# Tuning a nanobody against a PEP-utilising enzyme mobile domain

The target was a PEP-utilising enzyme mobile domain-containing protein from Actinomycetota.

Target sequence: MSAVLGSGTTVFTNPPVTGIWRMLNTPDDVLSLMDESAEGVVAGVKDAGATFLAPIFDELTAVVCFSGTPMSHIGIVSREYRVPCIMATTLDPVPADGDMVEVNCSETIGTVTGLK

Starting nanobody, numbered sequentially along the chain: EVQLVESGGGLVQPGRSLTLSCAASGFSVSTNVMTWYRQAPGKQRELVAFIYRDLTDYADSVKGRFTISRDNAKNSIYLQMNSLRPEDTALYYCAARPTRRSRSLGEASYWGQGTQVTVSS

In silico complex, binder last:
């Protein structure tokens, strides 16, 4: 069963992708994920200016940022690495870490769908 | 063989400065995530500073007082600690983590043995 959780502004268009949700709000969150693996991860990020994602950015399946615009740091880097990204995203509810989600950036408005 | 060796710790008075060094061998500090952690007695280890390429970040408790830097020629990272407080007393560790672009560390993280910093009047 799937349900659309919310939407935001697509940074650049991509086919839908799916992955495991993780909130990455501090450098420690990223370092912990590096000890595991960032592949297959859809990162939830609050701070559109966050730079601490840099070590794993190109491994992420997608980035969903709750603030900023496509011209914010997260948006710029996502375009550079061609990692699907939605900015200024509002989700209700926000997925729990470990939930499977789909990130659909095929149109100007990007969506996040829970996939249980 | 991968090694991280911290140095520069010591006993200092509050308000003074100290510079910690971490010399790396067996991999390049320029292509990996390098961090400083600290652990005070009875407390959990906490991240102090982070450097990757040109990006740095700090724990809130040390922002404005501590600076992480890297010297690629010496394959070392440093932690400049200014305006030291008794609360900064801890064993300070250097750690390295691989990235997808790094080939020198494989998949494992590495930790140094630590250097003691004691701030006491």
């Amino acid at each position: 069963m799937s349900a659309v959780l919310g939407s935001g502004t697509t940074v650049f268009t991509n086919p839908p992708v799916t992955g495991i949700w993780r909130m990455l709000n501090t450098p420690d969150d990223v370092l912990s994920l590096m000890d595991e693996s960032a592949e297959g991860v859809v990162a939830g990020v609050k701070d559109a200016g966050a730079t601490f994602l840099a070590p794993i950015f190109d491994e992420l399946t997608a980035v969903v940022c709750f603030s900023g615009t496509p011209m914010s740091h997260i948006g710029i880097v996502s375009r550079e690495y061609r990692v699907p990204c939605i900015m200024a995203t509002t989700l209700d509810p926000v997925p729990a870490d470990g939930d499977m989600v789909e990130v659909n950036c095929s149109e100007t408005i990007g969506t996040v769908t829970g996939l249980k | 063989e991968v090694q991280l060796v911290e140095s520069g710790g010591g006993l200092v008075q509050p308000g003074r400065s100290l510079t910690l060094s971490c010399a790396a061998s067996g991999f390049s500090v320029s292509t990996n995530v390098m961090t400083w952690y600290r652990q005070a007695p009875g407390k959990q280890r906490e991240l102090v500073a982070f450097i990757y390429r040109d990006l740095t970040d700090y724990a809130d408790s040390v922002k404005g007082r501590f600076t992480i830097s890297r010297d690629n020629a010496k394959n070392s990272i440093y932690l400049q600690m200014n305006s030291l407080r008794p609360e900064d007393t801890a064993l300070y560790y250097c750690a390295a983590r691989p990235t997808r672009r790094s080939r020198s560390l494989g998949e494992a993280s590495y930790w140094g043995q630590g250097t003691q910093v004691t701030v006491s009047s």

All structures and binding changes here came from computational predictions, and none was measured.

## CDR2 and the base of CDR3

The first step was L55I, in the binder's CDR2, where Leu55 rested against the target's Thr51. The mutation was predicted to make the binder stickier, and the variant became the working design. Ile55 still touched Thr51, while the binder's Ser109 lost a hydrogen bond to target Asp35, so the contacts offered no clear reason for the gain.

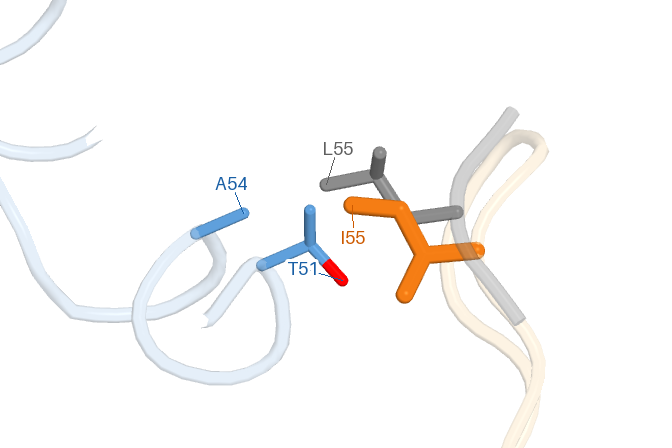
L55I beside target Thr51 and Ala54, with the old side chain in gray, the new one in orange and target residues in blue. Throughout, dashed lines are the polar contacts of just the one model drawn; a bond that most other predictions lack is treated as absent in the text.

Next came D57E+R97Y. Asp57 had touched target Pro27. Arg97, in CDR3, had lain against Leu31 and Met34 on a target helix, hydrogen bonding to the Leu31 backbone and forming a salt bridge with Asp35. In the model, the pair appeared to improve binding, and both mutations were kept.

Glu57 retained Pro27, reached target Phe52 and hydrogen bonded to Thr51. Tyr97 lay across Leu31, Met34 and Asp35, and the binder's Ser109 bonded to Asp35 through both side chain and backbone. Longer reach at 57 and a broad ring at 97 may have outweighed the lost salt bridge, though neither mutation could be credited alone.

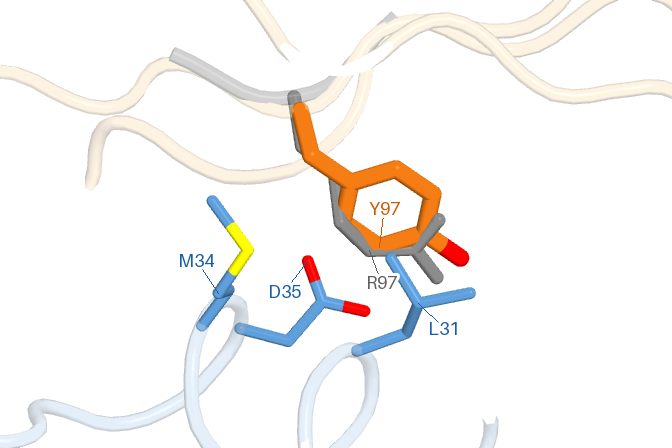
R97Y beside target Leu31, Met34 and Asp35.

Y52M+S109N changed the binder's Tyr52, which sat on target Ala54 and Pro55, and the serine bonded to Asp35. The predicted effect on binding was strongly unfavorable, and the pair was dropped. Met52 kept the same neighbors and Asn109 still bonded to Asp35, but the backbone hydrogen bond disappeared. The binder's Ile55 also left Thr51, and its Tyr97 left Asp35. This step could not apportion the damage.

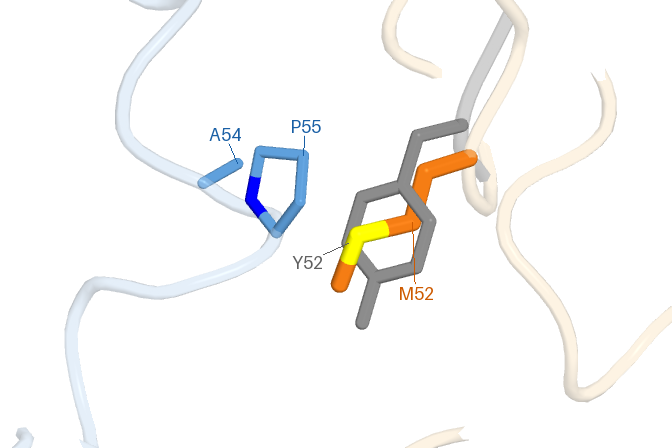
Y52M beside target Ala54 and Pro55.

## Around target Met34 and Pro55

V33Y replaced a CDR1 valine that touched both Met34 and Pro55 of the target. With this mutation, the variant was expected to fall far short of the working design, and it was set aside. Tyr33 kept both contacts and added a hydrogen bond to the Pro55 backbone, but the binder's Ile55 lost Thr51 and its Ser109 lost the backbone bond to Asp35. The ring was probably too large for the space, a cost the new bond could not repay.

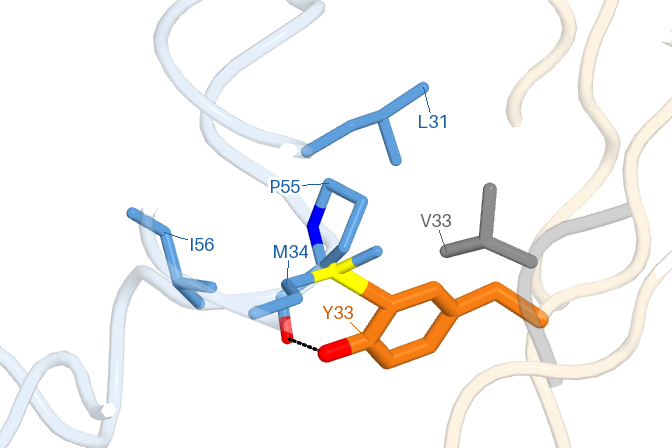
V33Y among target Leu31, Met34, Pro55 and Ile56.

T99L altered a CDR3 threonine that only grazed the same Met34 and Pro55. The modelled binder came out about as sticky as before, so Thr99 stayed. Leu99 settled on Pro55, the binder's Arg100 and Arg101 formed salt bridges with target Glu59, and Arg100 bonded to the backbone of target Ala38. Why these additions brought no benefit was unclear.

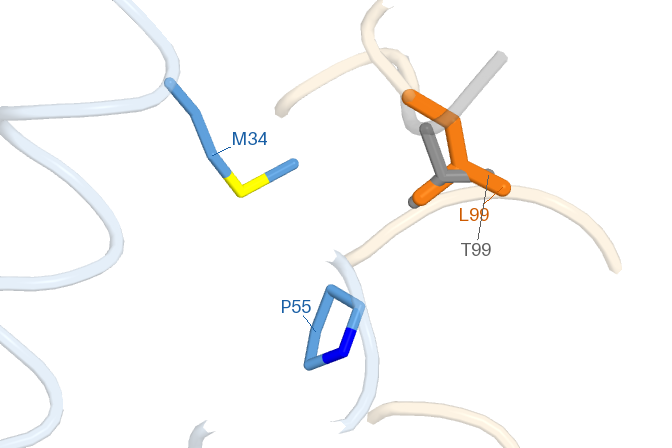
T99L beside target Met34 and Pro55.

## CDR3 beside target Asp35

A108K put lysine in place of a CDR3 alanine that scarcely reached target Asp35. In the model, this left the nanobody better at binding, and it joined the working design. Lys108 lay along Asp35 and hydrogen bonded to its backbone. Elsewhere in CDR3, Arg100 gained a salt bridge with target Asp58, and Arg103 met target Met34. A long, positive side chain plausibly suited this acidic stretch of helix and may have steadied the loop.

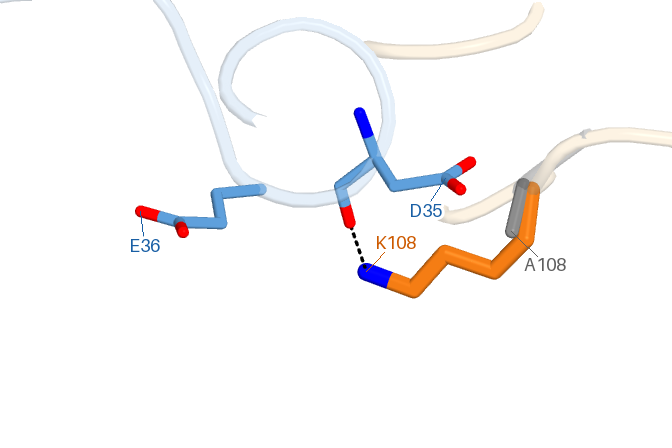
A108K beside target Asp35 and Glu36.

R53G+K108A removed a CDR2 arginine that brushed target Tyr81, along with the lysine on Asp35. The computed verdict on binding was unfavorable, and neither mutation was retained. Gly53 had no stable target contact, and Ala108 again hardly met Asp35. Undoing the previous gain likely explained at least part of the decline, leaving the glycine's role uncertain.

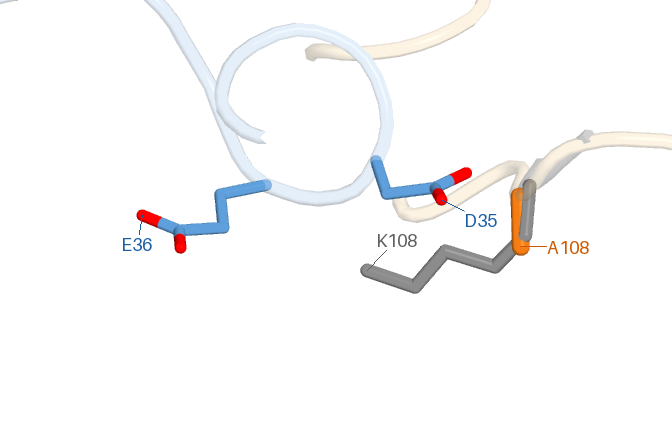
K108A beside target Asp35 and Glu36.

## The hydrophobic surface from Leu31 to Pro55

V33I added a single carbon to the binder's valine on target Met34 and Pro55. The variant was expected to bind far less well than the working design, so valine remained. Ile33 held both contacts and reached target Leu31 as well. No lost contact explained the drop, but together with the tyrosine result it suggested very little spare room.

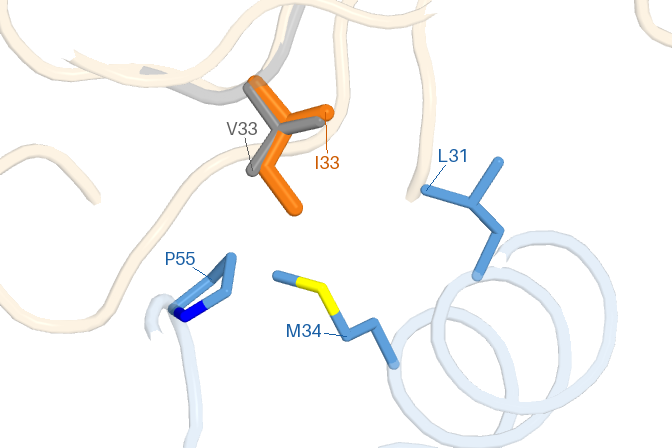
V33I among target Leu31, Met34 and Pro55.

P98Y+R103I changed two CDR3 residues: Pro98, which skimmed target Met34, and Arg103, which leaned on Met34 and formed a salt bridge with target Glu59. The pair rendered the modelled binder less sticky and was discarded. Tyr98 still only skimmed Met34, and Ile103 had no lasting contact. The binder's Thr99 gained Pro55, but its Arg100 lost the bridge to Asp58 and its Lys108 lost the bond to Asp35. Either removing a positive charge or losing proline's rigidity could have unsettled the loop.

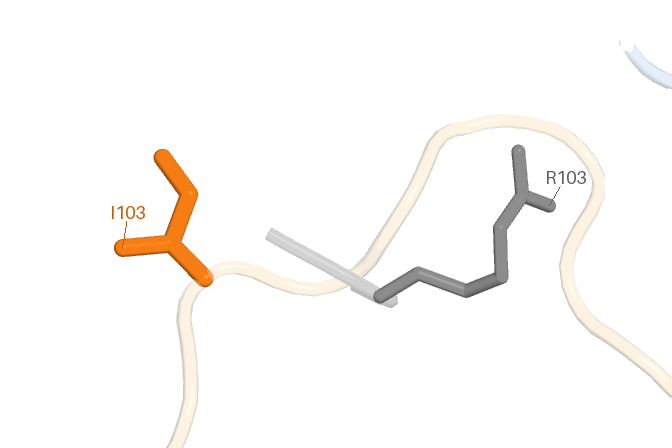
R103I, with the old binder laid onto the new pose and no target residue close enough to draw.

V33W swapped the binder's valine on Met34 and Pro55 for tryptophan. In the model, binding appeared far worse, and the mutation was rejected. The variant could not be placed reliably on the target, so its contacts were unknown, though crowding was again a reasonable inference.

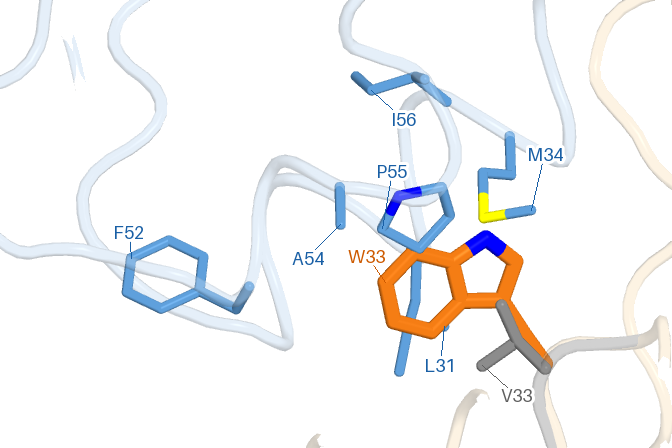
V33W laid onto the earlier design's pose, among target Leu31, Met34, Phe52, Ala54, Pro55 and Ile56.

Y52M was then made alone, removing the binder's ring from target Ala54 and Pro55. The call on predicted binding was strongly unfavorable, and Tyr52 stayed. Met52 touched the same residues, and the binder's Tyr37 even gained a hydrogen bond to target Asp28. Aromatic rings often stack well on proline, and a flexible methionine probably could not replace that flat face. This mutation alone could have accounted for much of the earlier double mutant's decline.

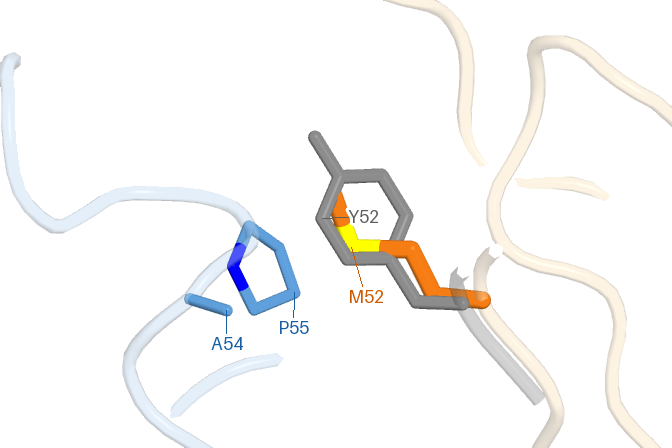
Y52M as a single mutation, beside target Ala54 and Pro55.

V33F put phenylalanine where the binder's valine met Met34 and Pro55. Given this change, binding was expected to fall far below that of the working design, which kept its valine. No trustworthy bound arrangement emerged. Every larger residue tried here, aromatic or aliphatic, had fared badly, pointing to size as the likely constraint.

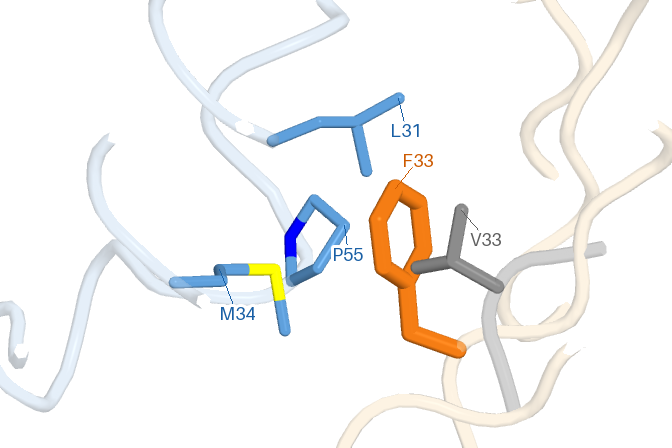
V33F among target Leu31, Met34 and Pro55.

## Along the target helix at Leu31 and Asp35

Y97D replaced the binder's tyrosine spanning target Leu31, Met34 and Asp35. It was predicted to make the binder far less sticky and was not kept. Asp97 lost that packing and brought a negative charge close to Asp35. The binder's Glu57 and Arg100 gained hydrogen bonds, but its Arg103 lost the bridge to Glu59, and Lys108 and Ser109 lost backbone-mediated bonds with Asp35. Charge repulsion probably compounded the loss of the ring.

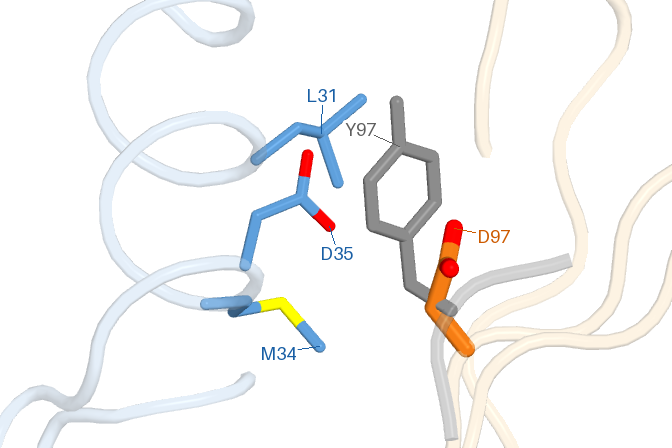
Y97D beside target Leu31, Met34 and Asp35.

K108P changed the binder's lysine that lay along target Asp35 and bonded to its backbone. In the model, the nanobody appeared worse at binding, so Lys108 remained. Pro108 made only glancing contact with Asp35. The binder's Arg100 and Arg103 lost their salt bridges, and Arg103 also left Met34. Like alanine, proline lacked the reach and charge that seemed to help hold CDR3 in place.

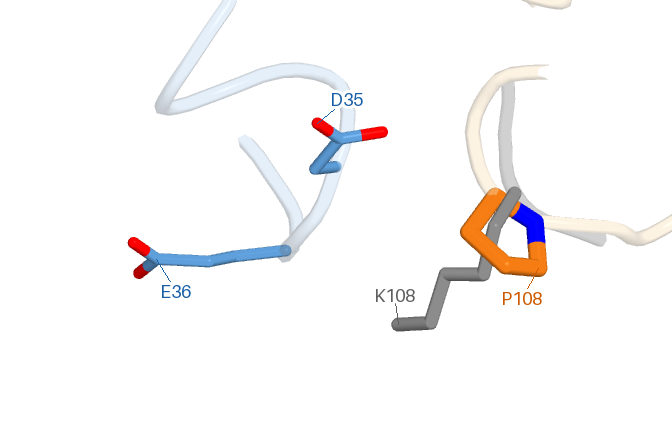
K108P beside target Asp35 and Glu36.

S109N, this time alone, altered the binder's serine that held target Asp35 through side chain and backbone. The computed effect on binding was unfavorable, and serine was retained. Asn109 hydrogen bonded to Asp35 but lacked the backbone bond, while the binder's Tyr97 lost its contact with Asp35 and Lys108 lost its bond there. The larger amide may have nudged the loop away from the helix.

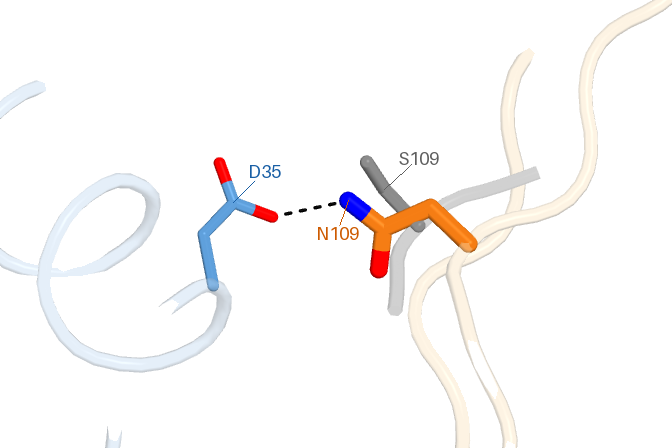
S109N beside target Asp35.

T35F replaced the binder's Thr35, a CDR1 residue resting on target Leu31. The variant was expected to trail the working design in binding by a wide margin and was dropped. The model found no dependable pose, possibly because the ring could not fit where threonine had.

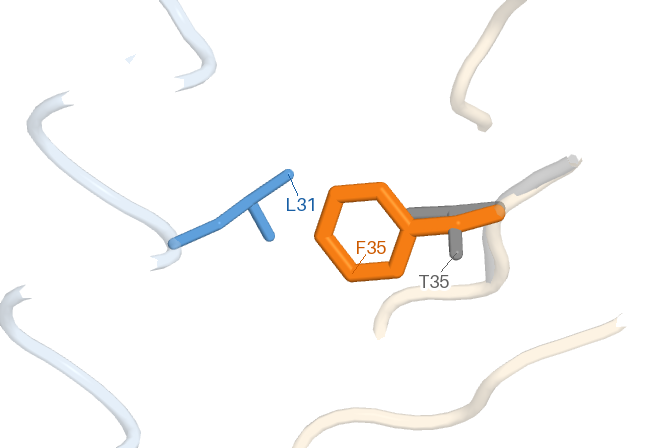
T35F laid onto the earlier design's pose, beside target Leu31.

## The whole interface

The best design overall carried L55I+D57E+R97Y+A108K. It had a confidently modelled interface and was predicted to bind far better than the start.

Final sequence: EVQLVESGGGLVQPGRSLTLSCAASGFSVSTNVMTWYRQAPGKQRELVAFIYRDITEYADSVKGRFTISRDNAKNSIYLQMNSLRPEDTALYYCAAYPTRRSRSLGEKSYWGQGTQVTVSS

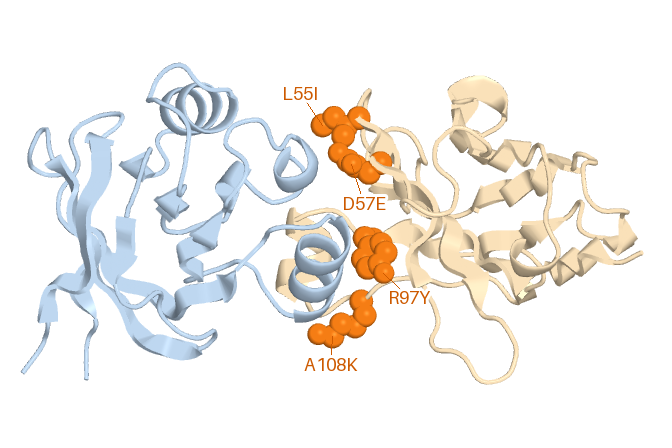
The final complex, with the target in pale blue, the binder in pale orange and side chains that differ from the start as orange spheres.

The predictions favored a close fit over the target's hydrophobic Pro27, Leu31, Met34 and Pro55. On the binder, that meant small side chains at Val33 and Thr35 and aromatic rings at Tyr52 and Tyr97, supported by Leu47 and Phe50, which were never varied. Isoleucine was preferred to leucine at binder position 55, and Glu57 reached target Phe52, although its own contribution was not isolated.

Around that patch, the target's acidic residues favored positive or small polar partners in CDR3: Lys108 and Ser109 at Asp35, with Arg100 and Arg103 bridging to Asp58 and Glu59. The predictions argued against extra bulk at binder positions 33, 35 and 109, losing the ring at 52, a negative charge at 97 and a short, uncharged residue at 108.